The binder covers one face of the β-sheet of CyaY, an iron-sulfur cluster assembly protein from Rhodospirillales, along with the neighbouring loops and short stretches of helix. This surface mixes exposed rings with acidic and basic side chains. The binder is an antibody Fv, with residues numbered sequentially along each chain. All structures and binding effects here are computed, and none has been measured.

Target sequence: MELSAFETIADTTLGSYAEIIDEAIGDVADVDFQSGILTIELDSGGQYVINKQAPTRQVWVSSPVSGASHFTYEDGVWRATRSDDVLAEMLSKELTDKTGVTVAL

Starting binder: VH: EVQLQESGTELVKPGASVKISCKASGYTFTDYLMHWVKQRPEQGLEWIGYINPKKGRAKYNEKFKVKATLTADQSSSTAYMQLNSLTSEDSAVYFCKRIESLESGEEYWGQGTTLTVSS VL: DIELTQSPSSLSASLGGKVTITCKASQDIFYELGWYQHKPGKGPRLLIHYASTLQPGIPSRFRGSGSGRDYSFSISNLEGGDIATYYCLQYVDPETFGGGTKLEIK

Computed backbone of the complex, before any changes:
């Protein structure tokens, strides 16, 4: 994947996630997206850090639920290199389970 | 105890196809990807691809995209690799392996399947 | 794909000695590199993951180091049982192996 394509897709993905997550759970989480880093600090405890890793063309996730994972853009979705999980599905499930509020990314 | 049991040695003719199996036990088969690796003495090790047993989705090294087809059978906890249009270059030892998260480094290998393609 | 240039392709060394094998990636791989020992008739054995973390049961005379694109693997106090071919593997995506290093001990 070309660097410019990666930057566009990753920024669009994380920007969209920040908006959707803040709208859904902003009352129970602190959602921040700056400089290619999306952070989600849950009031209940635990922190997500989601960042672009341009040299590898990946999105990196640190989750208080599932730990560290790295995602590559494949066939229109971000897929985990070690589990094949889809990023949108994983975050939606984890955030919904943790907050009791539906998050649909 | 995690174990990966591969099918036995295969002797096949050029142009044929072969299906190599990897039976998993000691863990939940659908929770982990199954990877395949080719080993030749002069060429070393090459990653072929993986199969997601839960979804049936496979990912391939571009070099093997046409040569190999990866599948899984959840009911038997068995991963399969089919190799098509066999040539002498396909003669190798083939390993299945299961990997863990980025953090743990746990890794389990099958014993290897020796494939000999002879004219 | 990320290429790994492994050097040297073969080594000869004395019992009790030390050898160093290098692995250079075509781009930064952020420690996502493993070192494997492969002996004829056996499956590959993971020795080191995440560039420098020793697997359980592997002697500390095996060491890995490096960062960015440049990684090294060393074996100290060489024993006859260390005769093998050694490989680096990067697992950023997709996985690729180095060309291997055959180690002989005189």
């Amino acid at each position: 994947m070309e660097l410019s394509a990666f930057e566009t897709i990753a920024d669009t993905t994380l920007g969209s996630y920040a908006e959707i997550i803040d709208e859904a759970i902003g009352d129970v989480a602190d959602v921040d997206f700056q400089s290619g880093i999306l952070t989600i600090e849950l009031d209940s405890g635990g922190q997500y850090v989601i960042n672009k890793q341009a040299p590898t063309r990946q999105v990196w996730v640190s989750s208080p639920v599932s730990g560290a994972s790295h995602f590559t853009y494949e066939d229109g979705v971000w897929r985990a290199t070690r589990s094949d999980d889809v990023l949108a599905e994983m975050l939606s499930k984890e955030l919904t389970d943790k907050t009791g509020v539906t998050v649909a990314l | 105890e995690v174990q990966l049991q591969e099918s036995g040695t295969e002797l096949v003719k050029p142009g044929a196809s072969v299906k190599i199996s990897c039976k998993a036990s000691g863990y939940t088969f659908t929770d982990y990807l199954m990877h395949w690796v080719k080993q030749r003495p002069e060429q070393g090790l090459e990653w072929i691809g993986y199969i997601n047993p839960k979804k049936g989705r496979a990912k391939y090294n571009e070099k093997f995209k046409v040569k190999a087809t990866l599948t899984a059978d959840q009911s038997s906890s068995t991963a399969y690799m089919q190799l098509n249009s066999l040539t002498s270059e396909d003669s190798a030892v083939y390993f299945c392996k299961r990997i863990e998260s980025l953090e743990s480094g746990e890794e389990y290998w099958g014993q290897g399947t020796t494939l000999t393609v002879s004219s | 794909d990320i290429e790994l240039t492994q050097s040297p392709s073969s080594l000869s060394a004395s019992l009790g000695g030390k050898v160093t094998i290098t692995c250079k990636a075509s781009q930064d791989i952020f420690y996502e590199l493993g070192w494997y020992q492969h002996k004829p008739g056996k499956g590959p054995r993971l020795l080191i993951h995440y560039a420098s973390t020793l697997q359980p049961g592997i002697p500390s005379r095996f060491r890995g180091s490096g960062s960015g694109r440049d990684y090294s693997f060393s074996i100290s106090n060489l024993e006859g049982g260390d005769i093998a071919t050694y490989y680096c593997l990067q697992y950023v995506d997709p996985e690729t192996f180095g060309g291997g290093t055959k180690l002989e001990i005189k």

At the start, the heavy chain sits mainly over the target loop carrying Arg82, Ser83 and Asp84, while the light chain covers the area around target Trp60, His70 and Thr72. Each trial makes one swap in the parent sequence, meaning the best design so far.

## Trial 1: heavy-chain Arg57

According to the prediction, heavy-chain R57Y makes the binder much worse at holding the target. In CDR-H2, Arg57 forms salt bridges with target Glu74 and Asp84 and lies against target Arg79, despite their like charges. The variant cannot be placed reliably on the target, so its contacts are unknown. Losing a positive charge between two acids is a plausible cause.

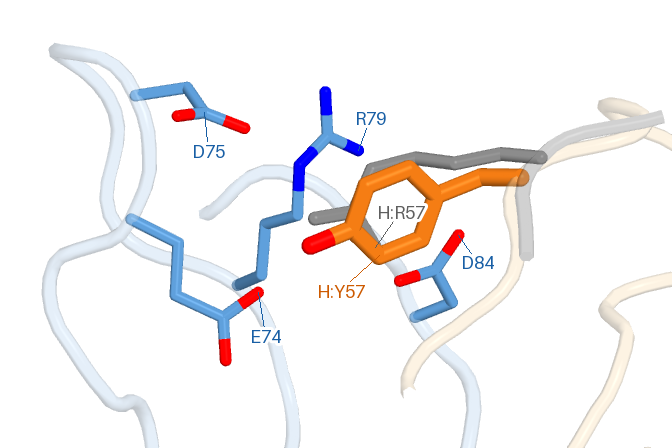
Heavy-chain R57Y laid onto the parent's pose, with the old side chain in gray, the new one in orange, and target Glu74, Asp75, Arg79 and Asp84 in blue. These views use one predicted model apiece and draw its polar contacts as dashes; the text goes by what most predictions agree on, which may be fewer bonds.

## Trial 2: light-chain Asp93

With light-chain D93L, binding is expected to be severely compromised. Asp93, in CDR-L3, rests against target Thr72 and Thr81, close to the like charge of target Glu74. Leucine might seem to keep the packing and relieve the repulsion, yet the variant yields no dependable pose. The contacts do not explain this, though aspartate may help shape the loop.

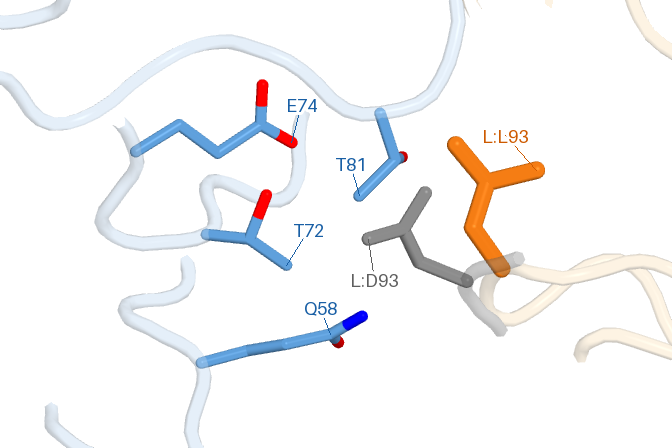
Light-chain D93L beside target Gln58, Thr72, Glu74 and Thr81.

## Trial 3: heavy-chain Leu33

The heavy-chain L33V variant is predicted to bind more avidly than the parent sequence. Leu33, in CDR-H1, touches target Arg82, Ser83 and Asp84, whereas valine touches only Ser83. Heavy-chain His35 now meets target Arg82 and hydrogen-bonds to its backbone, although heavy-chain Lys97 comes near that arginine's charge and some packing by CDR-H2 and CDR-H3 is lost. The shorter side chain may let the target loop settle more comfortably. L33V is carried forward.

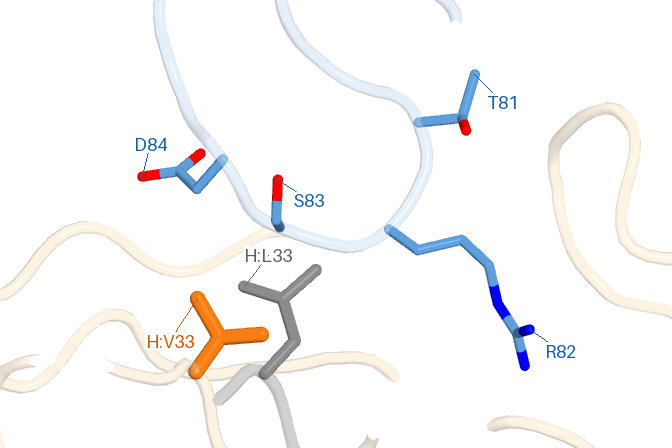
Heavy-chain L33V beside target Thr81, Arg82, Ser83 and Asp84.

## Trial 4: light-chain Pro94

Predicted binding by the light-chain P94Y variant surpasses that of the parent sequence. Proline at this CDR-L3 position makes no lasting contact with the target, while tyrosine lies against target Thr72 and Thr81. Elsewhere, heavy-chain Leu102 and Glu103 gain contact with target Ala68, and light-chain Gln27 hydrogen-bonds to the backbone of target Pro55. Heavy-chain His35 and Glu107 let go of target Arg82.

The ring probably helps by covering threonine surface that proline cannot reach. P94Y joins the parent sequence.

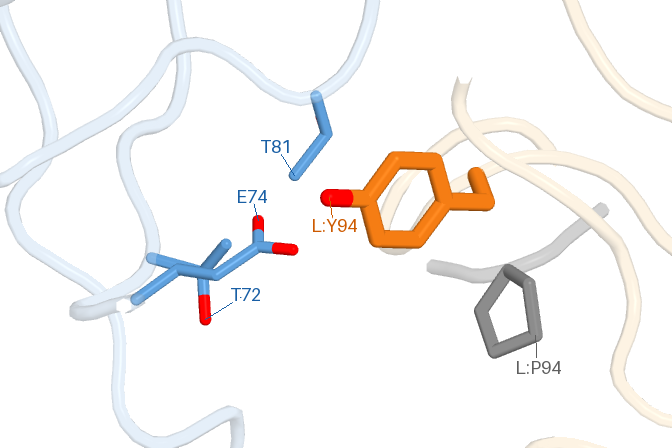
Light-chain P94Y beside target Thr72, Glu74 and Thr81.

## Trial 5: light-chain Phe30

Light-chain F30P brings a predicted loss in affinity. Phe30, in CDR-L1, spreads across target Gln53, Pro55 and Trp60, and proline keeps only the Trp60 contact. Light-chain Gln27 also loses its hydrogen bond to target Pro55, and light-chain Val92 comes away from target Trp60. Proline may be too short for this patch, or may constrain the loop awkwardly. Phe30 stays.

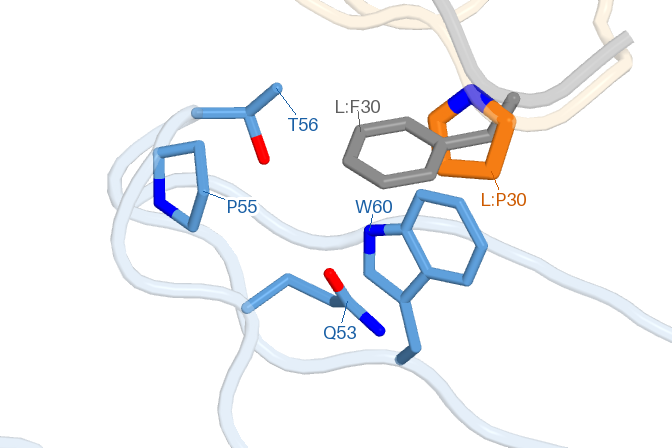
Light-chain F30P beside target Gln53, Pro55, Thr56 and Trp60.

## Trial 6: light-chain Phe30

The sequence containing light-chain F30L is expected to bind about as tightly as the parent sequence. Leucine gives up target Pro55 but still reaches Gln53 and Trp60. In the light chain, Val92 gains contact with target Thr56, and Tyr94 hydrogen-bonds to target Glu74. An aromatic ring thus seems unnecessary at position 30 if the side chain has enough reach. With no clear gain, the swap is not kept.

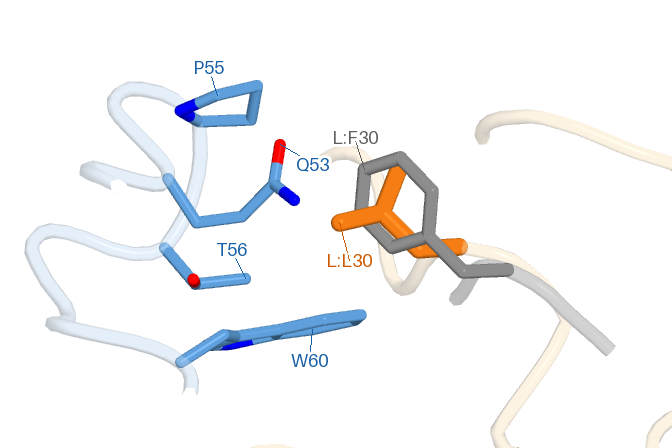
Light-chain F30L beside target Gln53, Pro55, Thr56 and Trp60.

## Trial 7: light-chain Phe30

According to the prediction, light-chain F30Y leaves the binder no better or worse at holding the target. Tyrosine stays against target Trp60, loses Pro55, and hydrogen-bonds to Gln53 where phenylalanine simply touches it. The light-chain Gln27 and Val92 contacts lost with proline disappear here too, so they are unlikely to explain proline's cost alone. What the tolerated residues share is size and contact with both Gln53 and Trp60. The parent sequence is unchanged.

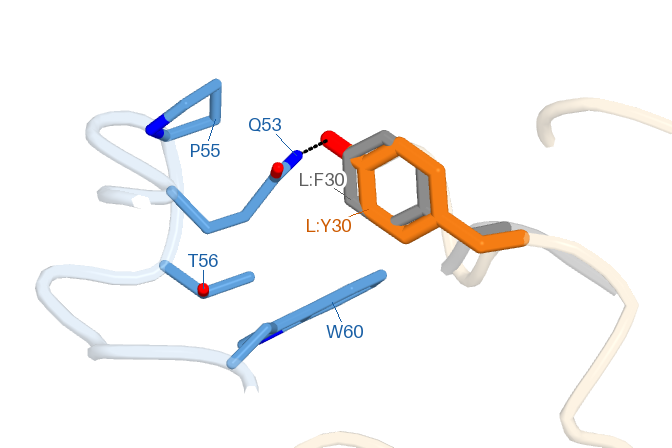
Light-chain F30Y beside target Gln53, Pro55, Thr56 and Trp60.

## Trial 8: heavy-chain Arg57

If heavy-chain R57K were made, binding would be expected to suffer badly. Lysine keeps the positive charge but holds no steady contact with target Glu74, Arg79 or Asp84, all of which arginine reaches. New links from heavy-chain His35 and Glu107 to target Arg82 do not compensate.

Taken with R57Y, this suggests that charge alone is not enough. Arginine's longer reach and flat guanidinium group, able to bridge acids and lie against another arginine, seem to matter. Arg57 stays.

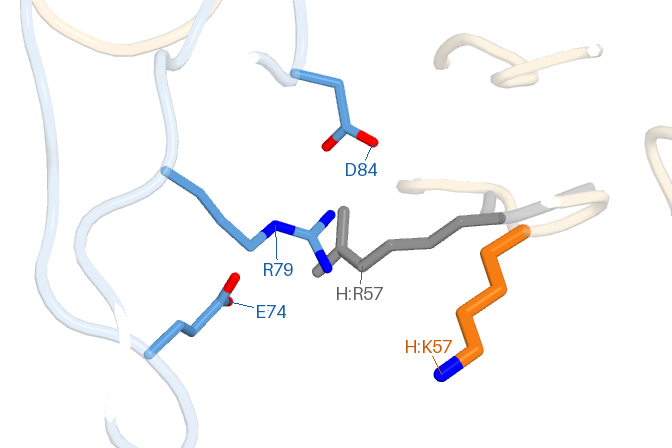
Heavy-chain R57K beside target Glu74, Arg79 and Asp84.

## Trial 9: heavy-chain Glu103

The heavy-chain E103L variant is predicted to bind less avidly than the parent sequence. Glu103, in CDR-H3, lies against target Gly67 and Ala68 and hydrogen-bonds to the Ala68 backbone. Leucine cannot form that bond and touches only Gly67. Its neighbour Leu102 loses target Ala68 and Ser69, and heavy-chain Lys55 loses its salt bridge to target Glu89. The glutamate may serve to hold CDR-H3 against the edge of the sheet, and it is retained.

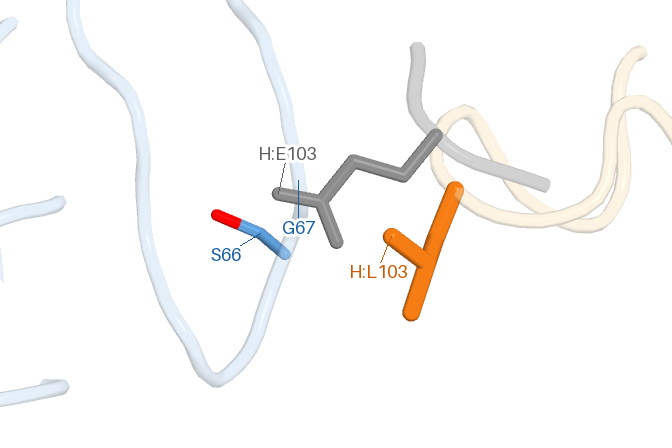
Heavy-chain E103L near target Ser66 and Gly67, with the parent binder laid onto the new pose.

## Trial 10: heavy-chain Asn52

Modelled binding by the heavy-chain N52Y variant trails far behind that of the parent sequence. Asn52, in CDR-H2, sits against target Asp84 and hydrogen-bonds to it. With tyrosine, the position of the binder on the target becomes uncertain. A large ring probably does not fit where heavy-chain Tyr50 and Arg57 already crowd the same aspartate. The swap is dropped.

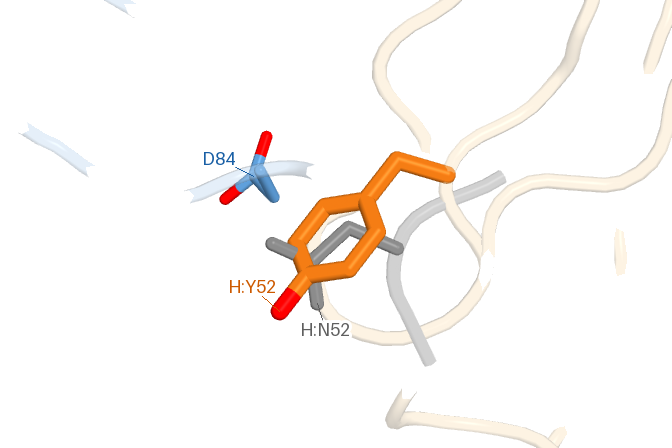
Heavy-chain N52Y beside target Asp84.

## Trial 11: light-chain Val92

Light-chain V92S means a large loss in computed affinity. Val92, in CDR-L3, hydrogen-bonds through its backbone to target Gln58 and rests its side chain on target Trp60. Serine keeps the bond but loses the tryptophan, and light-chain Phe30 slips off target Pro55. A new hydrogen bond from light-chain Asp93 to target Gln58 does not make up for it.

A small polar group likely suits this hydrophobic spot poorly. F30Y loses the same Trp60 and Pro55 contacts without harm, however, so contacts alone do not explain the size of the drop. Val92 stays.

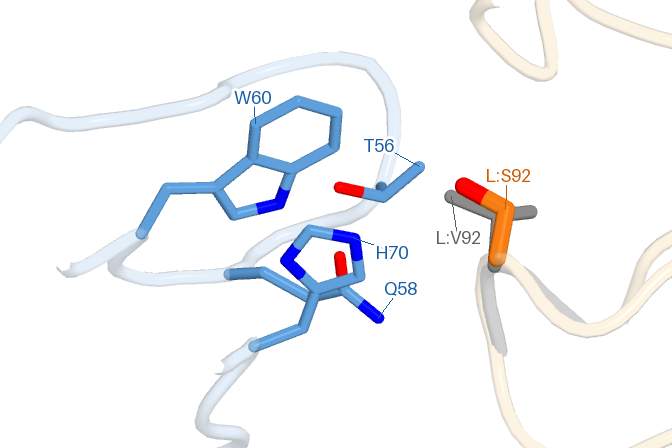
Light-chain V92S beside target Thr56, Gln58, Trp60 and His70.

## Trial 12: light-chain Glu32

The sequence containing light-chain E32Y is predicted to bind more tightly than the parent sequence. Glu32, in CDR-L1, touches and hydrogen-bonds to target His70. Tyrosine gives up that bond but lies against both His70 and Trp60. The light chain also gains hydrogen bonds from the Val92 backbone to target His70 and from Asp93 to target Gln58. These exposed rings appear to suit an aromatic partner better than a carboxylate. E32Y is carried forward.

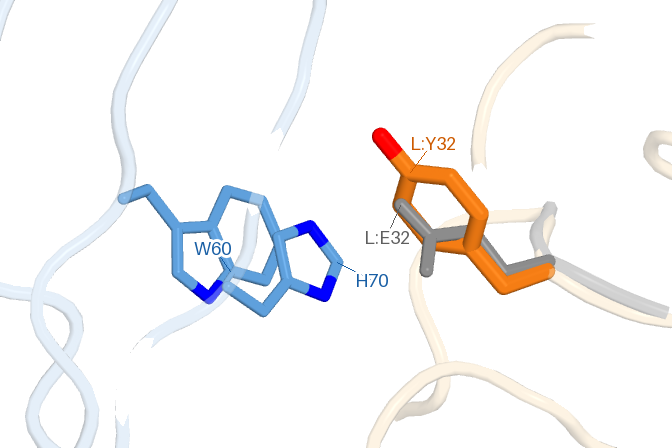
Light-chain E32Y beside target Trp60 and His70.

## Trial 13: light-chain Tyr94

According to the prediction, light-chain Y94N greatly weakens the binder's hold on the target. Asparagine loses the contacts with target Thr72 and Thr81 and finds no stable replacement. Like the original proline, it leaves the threonines without the ring, supporting the idea that this position needs bulk. The hydrogen bond from heavy-chain His35 to target Arg82 returns, as it does in several other weaker variants, so that bond is a poor guide to predicted affinity. Tyr94 stays.

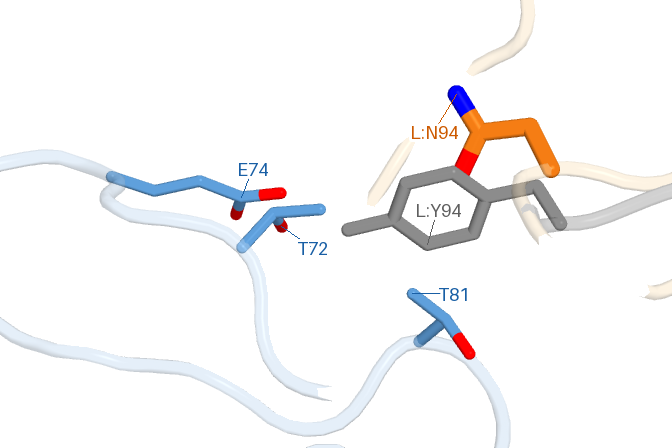
Light-chain Y94N beside target Thr72, Glu74 and Thr81.

## Trial 14: heavy-chain Tyr50

With heavy-chain Y50R, binding is expected to be heavily compromised. Tyr50, in CDR-H2, lies against target Asp84 and hydrogen-bonds to it. Arginine forms a salt bridge there and adds hydrogen bonds to the backbone of target Ala80 and Thr81, while light-chain Tyr94 loses target Thr72.

These contacts look attractive and do not readily explain the result. Burying another positive charge in an already basic loop may cost more than the new bonds repay. The swap is not kept.

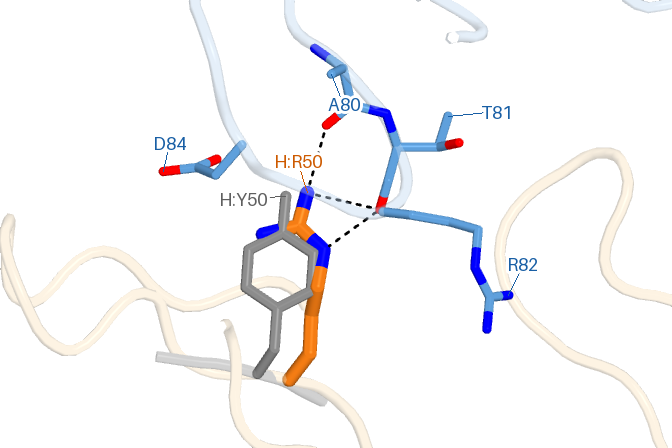
Heavy-chain Y50R beside target Ala80, Thr81, Arg82 and Asp84.

## Trial 15: heavy-chain Lys59

The heavy-chain K59V variant is predicted to bind about as well as the parent sequence. Lys59, in CDR-H2, forms a salt bridge with target Glu74, whereas valine only grazes target Asp84. The bridge apparently contributes little, perhaps because water competes well for these charges. Lys59 stays.

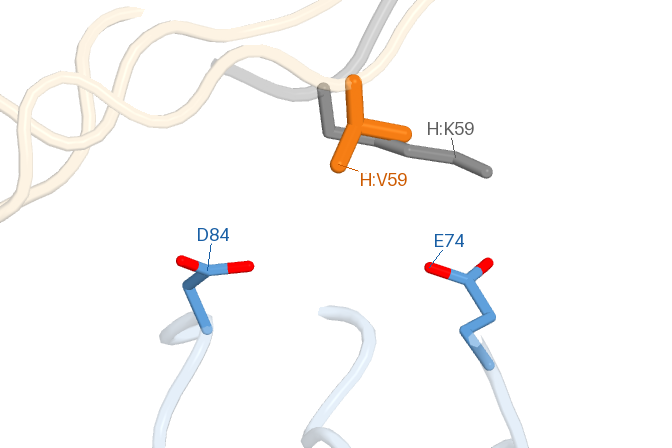
Heavy-chain K59V beside target Glu74 and Asp84.

## The resulting design

The best design combines heavy-chain L33V with light-chain E32Y+P94Y. It is predicted to bind far better than the starting binder, and its interface is modelled with confidence.

Final binder: VH: EVQLQESGTELVKPGASVKISCKASGYTFTDYVMHWVKQRPEQGLEWIGYINPKKGRAKYNEKFKVKATLTADQSSSTAYMQLNSLTSEDSAVYFCKRIESLESGEEYWGQGTTLTVSS VL: DIELTQSPSSLSASLGGKVTITCKASQDIFYYLGWYQHKPGKGPRLLIHYASTLQPGIPSRFRGSGSGRDYSFSISNLEGGDIATYYCLQYVDYETFGGGTKLEIK

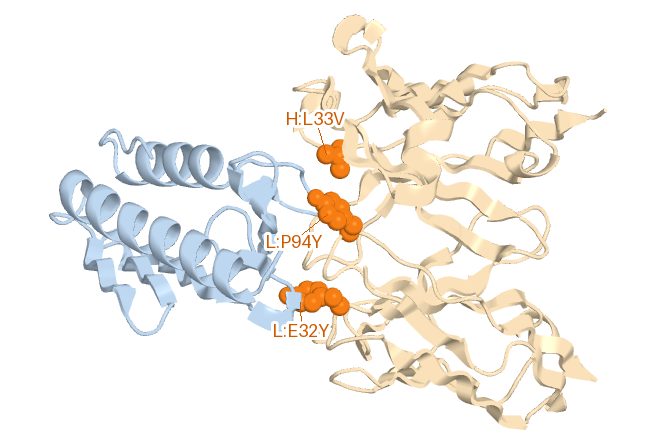
The whole final complex, with the target in pale blue, the binder in pale orange, and the side chains that differ from the start as orange spheres.

## What the target wants

On the light-chain side, the predictions favor covering the target's rings and threonines. That means tyrosine at position 32 for target Trp60 and His70, tyrosine at 94 for target Thr72 and Thr81, and valine at 92 beside target Trp60. Position 30 accepts phenylalanine, leucine or tyrosine. Aspartate is preferred to leucine at 93.

On the heavy-chain side, they favor Tyr50 and Asn52 as hydrogen-bond partners for target Asp84, the compact Val33 beside target Ser83, and Glu103 against target Gly67 and Ala68. Position 57 calls for arginine, although in the final model it rests against target Arg79 without its earlier salt bridges. Position 59 tolerates losing its charge.

The predictions argue against proline at light-chain 30, small polar residues at light-chain 92 and 94, a bulky ring at heavy-chain 52, leucine at heavy-chain 103, and arginine at heavy-chain 50, even though it pairs with target Asp84.